The target is a 3D domain-containing protein from Paenibacillus.

Target sequence: MSEIKFKIVKLPVEKIQQPEIEPIGTEPSIDVYNYKSMSVTAFTSGFESTQKKKGQKGYGITASGEPVKQGVTAACPKSMSFGTEIYIKELDHVYTCQDRGEAIKEGHIDIYFNDLREARHFGRQKLSVAIID

Starting nanobody, numbered sequentially along the chain: QVQLVETGGGLVQAGGSLRLSCAASGNSIEFMRVGWYRQAPGKQRELVAAILPGGIIKYADSVQGRFTISRDNAKNAVYLQMNSLTPEDTAVYFCNAYQLPNYDEDAGKDYWGQGTQVTVSS

Predicted complex (target, then binder):
């Protein structure tokens, strides 16, 4: 039976509560991206985010004309054309610029969540964002 | 602070199933990025499944359709249901929770369990 090897971490008691293990999922291609530190927030299709209610014209439709989709839709500054793909390192996820907002200026990305409670808890984060072509 | 403990590993025949459990103590992991990673001998640790902030679920291609990640916030726990197991699934499985940084922090916080062995025999 093969032994499982871990990176051995020798830590003082107050600093270690579990072994330090090299993260998986860090890929060379991700490490070569040009990351910028950006403000990232979350929005929903609800009235509190869009000033539109279910049933109103344009409800759930982005500025690009696409329906909002969790895991896909981001509102991006005008410098980032619609269709631009962005990778957010801390989420390990790619979003597509599909929307705008008056509050979404340079240095800010707003990502779509289905759930309001999740969006509010996400709050405002300072995350590492890379544009991928 | 979060401490993670995995259970449910073991020896199983190919085609069998296992359910891994990850119990978190300390702070809630409800809004963290949570997931399962695995490491086979001589290989790098790889992502198996994750639940992202916002509720997005992702799977590695090799487990898509066979494994199901879930979370029970009342129990502060994460699960991995593993069906149709093959010897290639043999590995130590690790639970991970990642707390995104606050506006005052430069980096988030990773928490790892100690792992549970899964061995799938032919």
């Amino acid at each position: 039976m093969s032994e499982i090897k871990f990176k051995i971490v020798k830590l003082p008691v107050e600093k270690i509560q579990q072994p330090e293990i090299e993260p998986i999922g860090t890929e060379p291609s991700i490490d070569v991206y040009n990351y910028k530190s950006m403000s990232v927030t979350a929005f929903t299709s609800g009235f509190e985010s869009t000033q539109k209610k279910k049933g109103q014209k344009g409800y759930g439709i982005t500025a690009s004309g696409e329906p909002v989709k969790q895991g896909v839709t981001a509102a991006c500054p005008k410098s980032m054309s619609f269709g631009t793909e962005i990778y957010i390192k801390e989420l390990d996820h790619v979003y597509t610029c599909q929307d705008r907002g008056e509050a979404i200026k340079e240095g800010h990305i707003d990502i779509y969540f289905n759930d309001l409670r999740e969006a509010r808890h996400f709050g405002r984060q300072k995350l590492s964002v890379a544009i991928i072509d | 602070q979060v401490q993670l403990v995995e259970t449910g590993g073991g020896l199983v025949q190919a085609g069998g199933s296992l359910r891994l459990s990850c119990a978190a103590s300390g702070n809630s992991i409800e809004f963290m990025r949570v997931g399962w990673y695995r490491q086979a001998p001589g290989k790098q640790r790889e992502l198996v499944a994750a639940i992202l902030p916002g509720g997005i679920i992702k799977y590695a291609d090799s487990v898509q359709g066979r494994f199901t990640i879930s979370r029970d916030n009342a129990k502060n726990a994460v699960y991995l249901q593993m069906n149709s197991l093959t010897p290639e699934d043999t590995a130590v499985y690790f639970c991970n929770a990642y707390q995104l940084p606050n506006y005052d922090e430069d980096a988030g916080k990773d928490y790892w369990g100690q792992g549970t062995q899964v061995t799938v025999s032919s």

All structures and outcomes here are computed rather than measured, by predicting each complex and assessing its interface.

Does P53F make this nanobody a weaker binder of the target?

Prediction: No, a stronger one. The binder's Pro53, in CDR2, lies against the target's Leu91 and Phe122. Phenylalanine keeps only the Leu91 contact, the pose shifts, and the binder's Ile56 leaves the target's Gln70. A larger nonpolar side chain may suit the leucine, though the contacts alone do not explain the gain. P53F is carried forward.

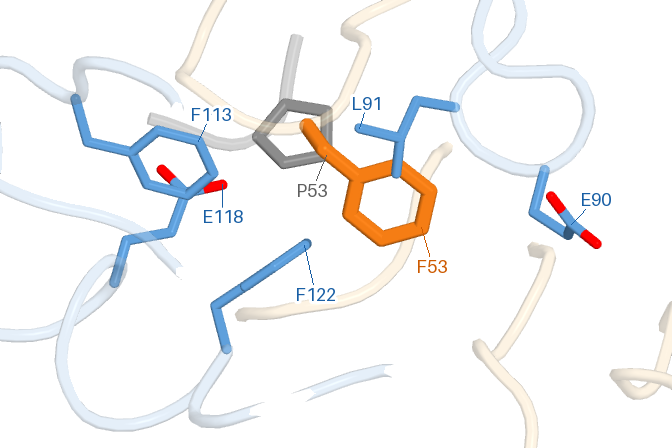
P53F near the target's Leu91 and Phe122, with the old side chain gray, the new one orange and target residues blue. Only one of the repeated predictions is pictured each time, with dashes for its possible hydrogen bonds; a bond that most other predictions lack is treated as absent in the text.

Does the G54R mutant bind less well than the best design so far?

Prediction: Yes, far less well. The backbone of Gly54, in CDR2, hydrogen-bonds to the target's Gln70 and Glu118. With arginine there, no reliable complex emerges. A backbone this close to the target probably leaves little room for a side chain, even one whose charge complements Glu118. Glycine stays.

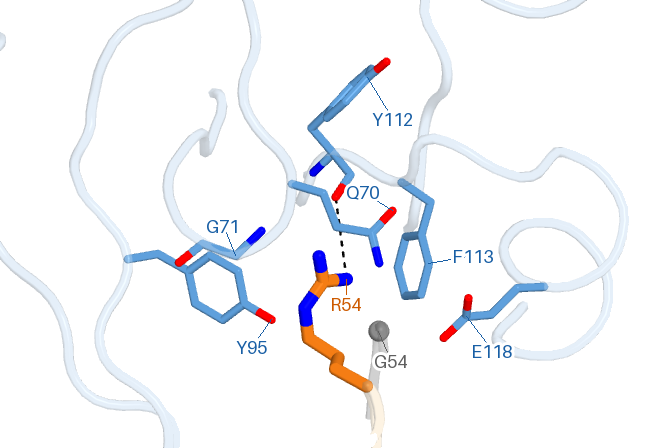
G54R with the target's Gln70, Phe113 and Glu118.

Is F53R best classed as stronger binding, weaker binding or no change?

Prediction: Weaker binding. In a shifted pose, arginine retains the contact Phe53 makes with the target's Leu91, reaches its Phe122 and forms a salt bridge with its Glu118. More contacts need not make a better design: holding a charge against nonpolar residues may cost more than the salt bridge returns. Phe53 is kept.

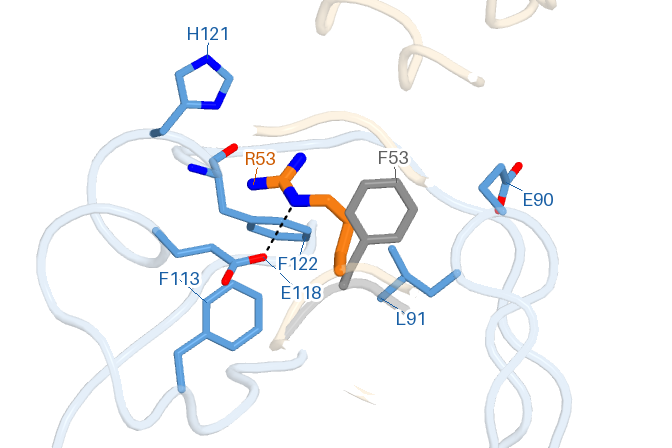
F53R with the target's Leu91, Glu118 and Phe122.

Is K58E positive, negative or null for affinity?

Prediction: Negative, most likely. The binder's Lys58, in CDR2, hydrogen-bonds to the backbone of the target's Asp92. Glutamate loses that bond and only grazes the target's His93 as the pose moves. It cannot donate a hydrogen bond as lysine does, and the nearby aspartate may repel it. The swap is dropped.

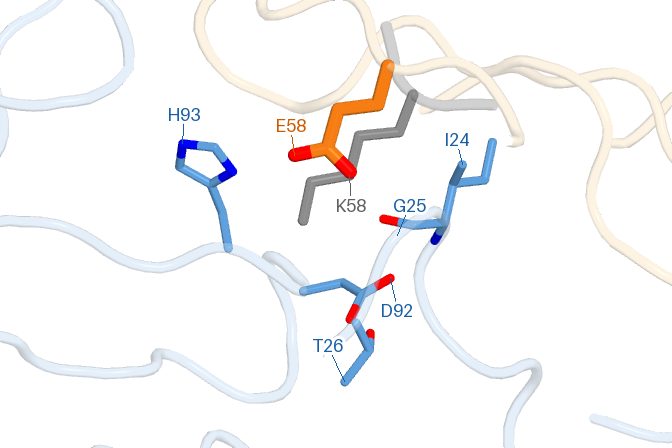
K58E beside the target's Asp92 and His93.

Should F31P go into an affinity-maturation round?

Prediction: No; it seems to undermine binding severely. Phe31, in the binder's CDR1, rests against Arg117, Glu118 and His121 on a target helix. The proline mutant has no dependable placement on the target. Losing the broad aromatic ring is a likely cause, and proline may also distort the loop.

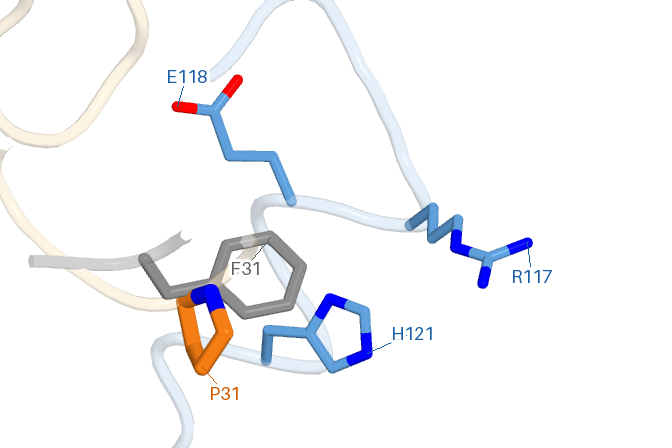
F31P with the target's Arg117, Glu118 and His121.

Does G54P weaken the nanobody's hold on the target?

Prediction: Yes, greatly. The backbone hydrogen bonds from Gly54 to the target's Gln70 and Glu118 give way to an uncertain pose. Proline has no backbone NH to donate and tightly restricts the chain. Like arginine, it also adds bulk where there may be no space. The swap is discarded.

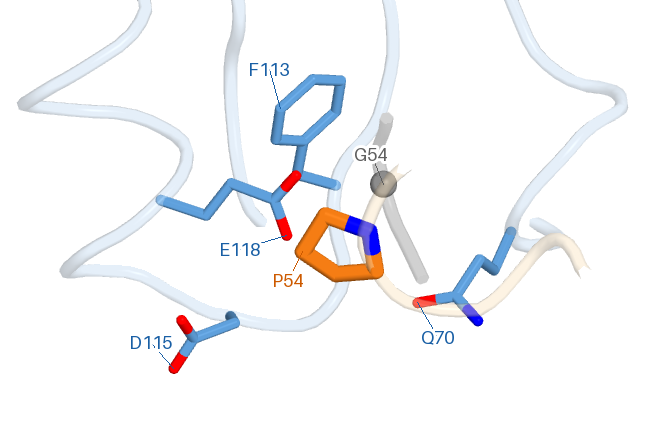
G54P laid onto the earlier design's pose, near the target's Gln70, Phe113 and Glu118.

Does the G54S mutant bind less well than the best design so far?

Prediction: Yes, much less well. Serine is small and could in principle preserve the backbone bonds to the target's Gln70 and Glu118, yet no convincing complex forms. This suggests that even a short side chain is too much, or that the loop needs backbone angles that only glycine adopts easily. Gly54 remains.

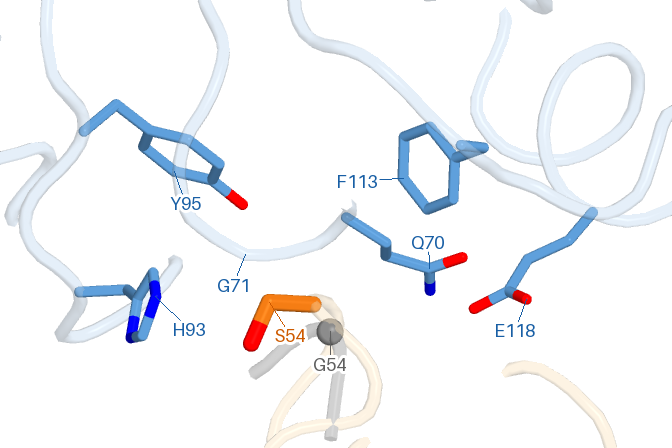
G54S with the target's Gln70, Gly71 and Glu118.

Where does F31D belong: stronger binder, weaker binder or no change?

Prediction: Weaker binder, by a wide margin. Aspartate might pair with the target's Arg117, but it would also sit near Glu118, and it cannot cover those residues and His121 as Phe31 does. The pose is left unresolved. With proline faring similarly, the missing ring is the simplest shared explanation, and Phe31 is retained.

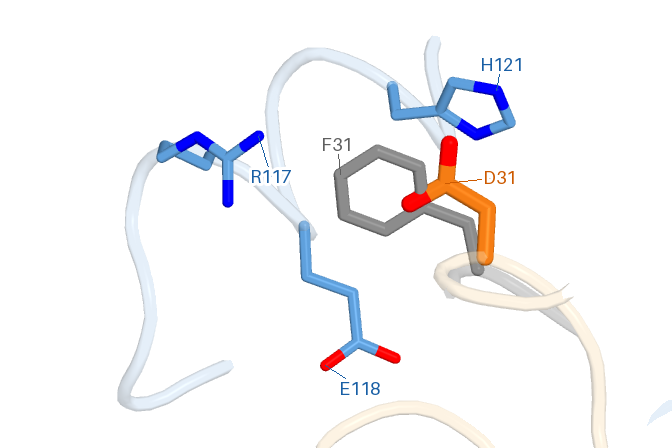
F31D laid onto the earlier design's pose, beside the target's Arg117, Glu118 and His121.

How does Y98R rate for affinity: positive, negative or null?

Prediction: Positive, most likely. Tyr98, in the binder's CDR3, only brushes the target's Glu90, and arginine makes no consistent target contact. The changes come further along the loop as the pose shifts. The binder's Leu100 leaves the target's Leu91 and gains its His121, Pro101 meets the target's Glu90, and Asn102 forms a backbone hydrogen bond with the target's Gln125. The benefit therefore appears indirect, through a better-seated CDR3. Y98R joins P53F.

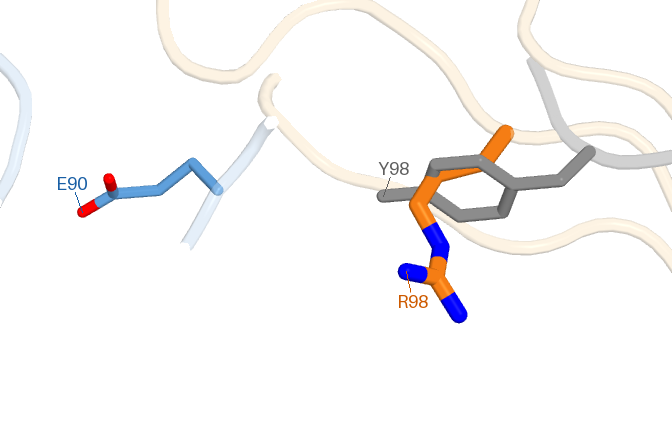
Y98R and the target's Glu90.

Does I56E deserve a place in affinity maturation?

Prediction: No; it seems to damage binding badly. The binder's Ile56, in CDR2, sits against the target's Gly71 and His93. With glutamate, the nanobody finds no credible position. Isoleucine can cover a glycine and a histidine ring at little cost, whereas a carboxylate would probably have to shed water there without adequate compensation.

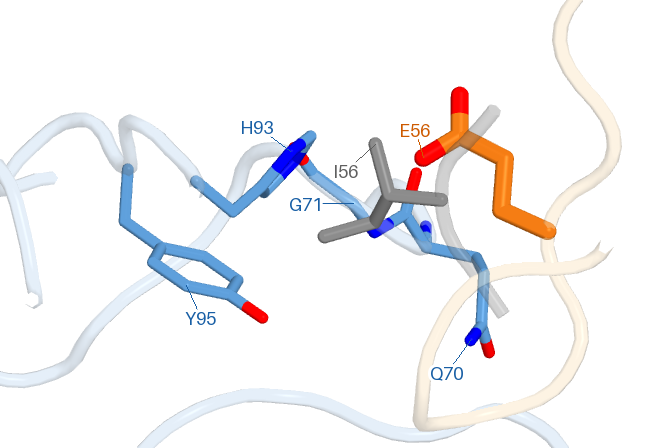
I56E with the target's Gln70, Gly71 and His93.

Does L52M make the nanobody a weaker binder?

Prediction: Yes, much weaker. Leu52, in CDR2, lightly touches the target's Leu91, Asp92, His93 and Glu118, and methionine just skims the first two. The pose shifts and CDR3 suffers: the binder's Leu100 and Tyr103 both leave the target's His121, and Asn102 loses its backbone bond to the target's Gln125. Leucine's branched shape may help position the whole binding face, despite its faint contacts. Leu52 stays.

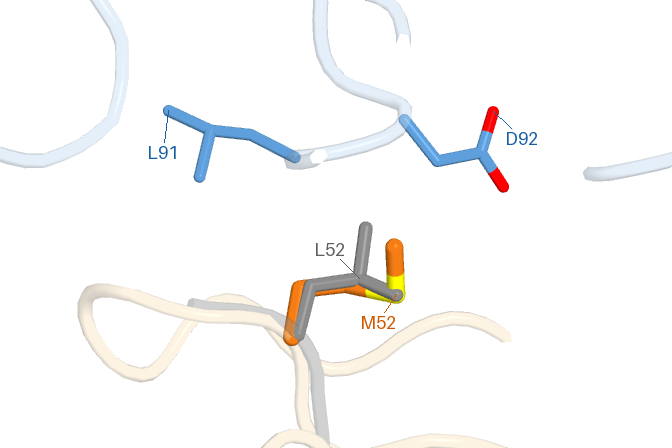
L52M near the target's Leu91 and Asp92, with the old binder laid onto the new pose.

Does the L100H mutant bind less well than the best design so far?

Prediction: Yes, far less well. The binder's Leu100, in CDR3, nestles against His121 and Phe122 on the target helix. Histidine leaves the complex without a trustworthy arrangement. Those two rings probably favor a nonpolar partner, and a flat, polar imidazole is a poor substitute. The swap is set aside.

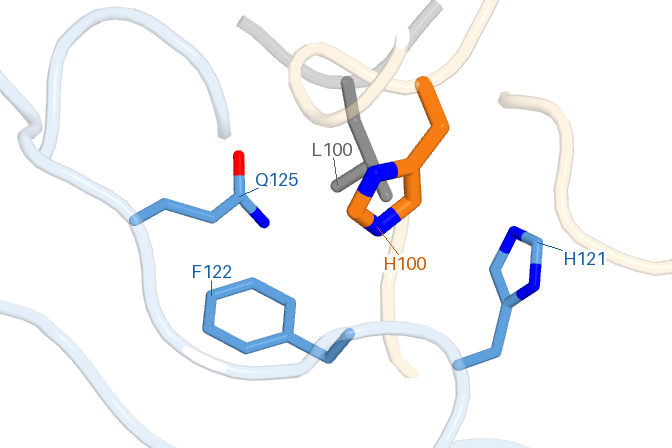
L100H with the target's His121, Phe122 and Gln125.

Does N102Y count as stronger binding, weaker binding or no change?

Prediction: Weaker binding. The binder's Asn102, in CDR3, engages the target's Gln125 through a backbone hydrogen bond, a side-chain hydrogen bond and close packing. Tyrosine keeps only the backbone bond, in an altered pose. A compact amide seems better matched to this glutamine than a long aromatic side chain, so Asn102 is kept.

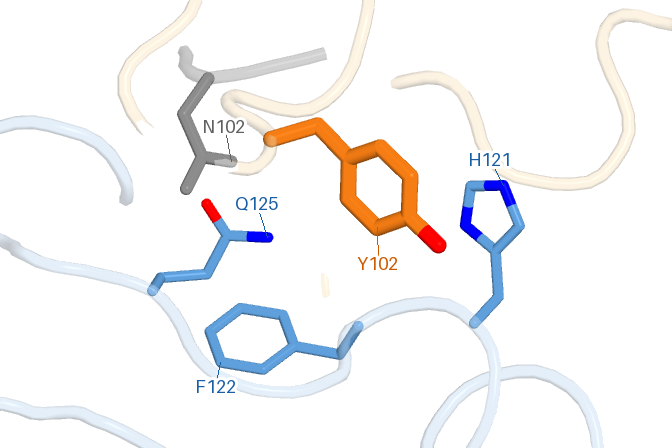
N102Y near the target's His121, Phe122 and Gln125, with the old binder laid onto the new pose.

Is the effect of Y103D on affinity positive, negative or null?

Prediction: Positive, most likely. The binder's Tyr103, in CDR3, leans on the target's His121, while aspartate hardly reaches it and the pose adjusts. Reduced contact does not itself explain an improvement. Perhaps the smaller, more water-loving residue lets the loop settle more comfortably. Y103D is added to P53F/Y98R.

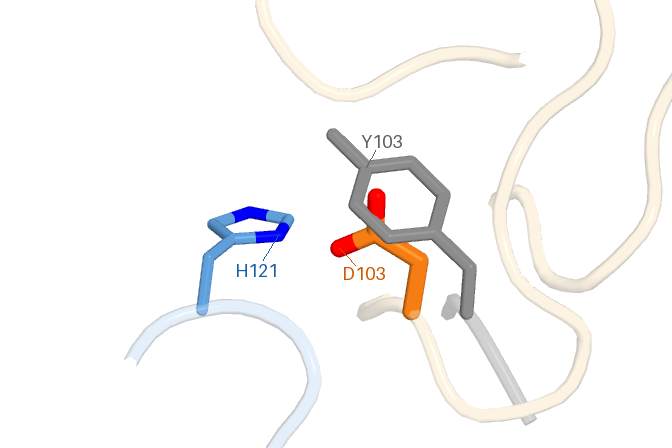
Y103D beside the target's His121.

Should G54L be taken into affinity maturation?

Prediction: No; it seems to be very harmful to binding. In the best design so far, the Gly54 backbone hydrogen-bonds to the target's Glu118. Leucine yields no well-defined complex. Charged, cyclic, small polar and now nonpolar replacements all behave alike, which points to space or backbone geometry as the constraint.

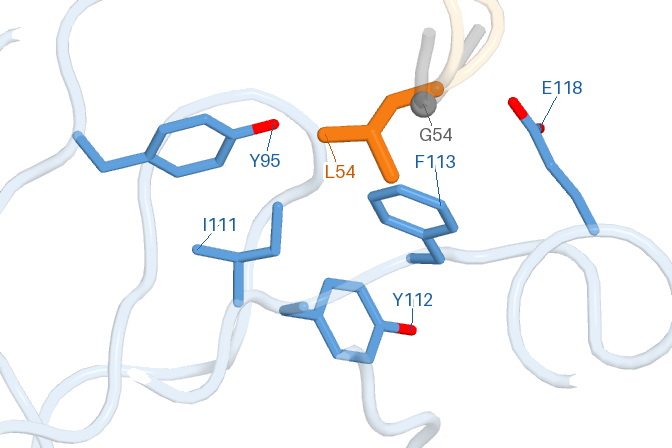
G54L laid onto the earlier design's pose, near the target's Tyr95, Phe113 and Glu118.

Does E30L make this a weaker binder of the target?

Prediction: Yes, weaker. The binder's Glu30, in CDR1, forms a salt bridge with the target's Arg117. Leucine has no charge to offer and makes no lasting target contact, and the pose moves. The lost ion pair is the likely reason, and Glu30 is retained.

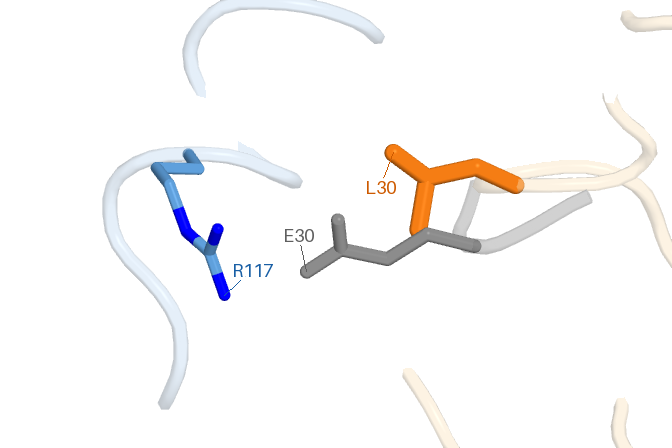
E30L and the target's Arg117.

Does the P101G mutant bind less well than the best design so far?

Prediction: Yes, less well. The binder's Pro101, in CDR3, fits against the target's Glu90 and Leu127, whereas glycine makes only a glancing contact with its Gln125. In the shifted pose, the binder's Leu100 regains the target's Leu91, but Asn102 loses both its backbone bond and its packing with Gln125. Proline probably supplies both a contact surface and the stiffness that holds its neighbor in place. It stays.

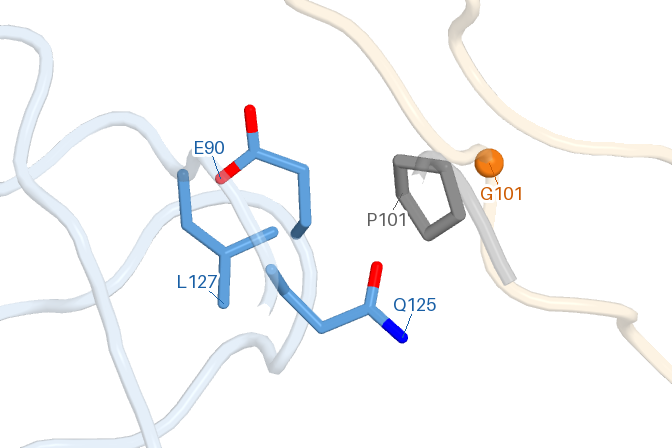
P101G with the target's Glu90, Gln125 and Leu127.

Is the G55H mutant a stronger binder, a weaker binder or unchanged?

Prediction: A weaker binder. Gly55, in CDR2, is only in marginal contact with the target's Gln70 and Glu118. Histidine presses against Glu118 and hydrogen-bonds to it, and the pose shifts. These added contacts do not account for the decline; the side chain may strain the loop or disturb the neighboring Gly54. The swap is not adopted.

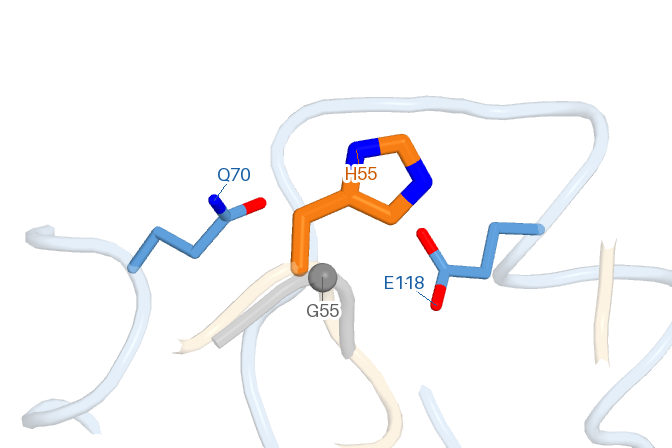
G55H with the target's Gln70 and Glu118.

The best design overall is P53F/Y98R/Y103D. It is predicted to bind far better than the starting nanobody, and its interface is modelled with confidence.

Final sequence: QVQLVETGGGLVQAGGSLRLSCAASGNSIEFMRVGWYRQAPGKQRELVAAILFGGIIKYADSVQGRFTISRDNAKNAVYLQMNSLTPEDTAVYFCNARQLPNDDEDAGKDYWGQGTQVTVSS

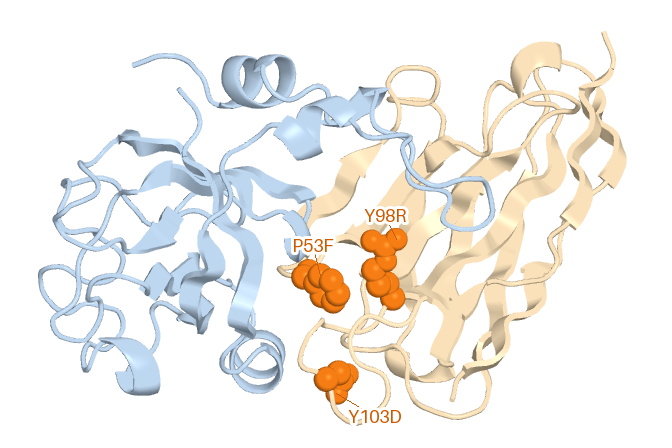
The whole final complex, with the target pale blue, the binder pale orange and the side chains that differ from the start as orange spheres.

The predictions favor a binder that covers the target's helical stretch from Arg117 to Phe122 with all three CDRs. In CDR1, that means an acidic residue at 30 to pair with the target's Arg117, and a broad ring at 31 to lie across its Arg117, Glu118 and His121.

In CDR2, they favor phenylalanine at 53 against the target's Leu91, and glycine at 54 so that the backbone can bond to its Glu118. Nonpolar Ile56 covers the target's Gly71 and His93, and positively charged Lys58 forms a salt bridge with its Asp92 in the final design. Leu52 and Gly55 are best left alone, although they make little contact.

In CDR3, the preference is for nonpolar Leu100 against the target's His121, Phe122 and Gln125, rigid Pro101 against its Glu90 and Leu127, and compact Asn102 bonded through its backbone to Gln125. Arg98 and Asp103 are each favored over tyrosine, apparently for indirect reasons.

The largest predicted losses come from replacing the binder's Gly54, giving up the ring at 31, putting polar or charged groups at 56 or 100, and exchanging Leu52 for methionine. The predictions also argue against reversing the charge at 58 or removing it at 30, and against trusting a new bond for its own sake: arginine at 53 and histidine at 55 each gain one to the target's Glu118, yet both are expected to bind less well.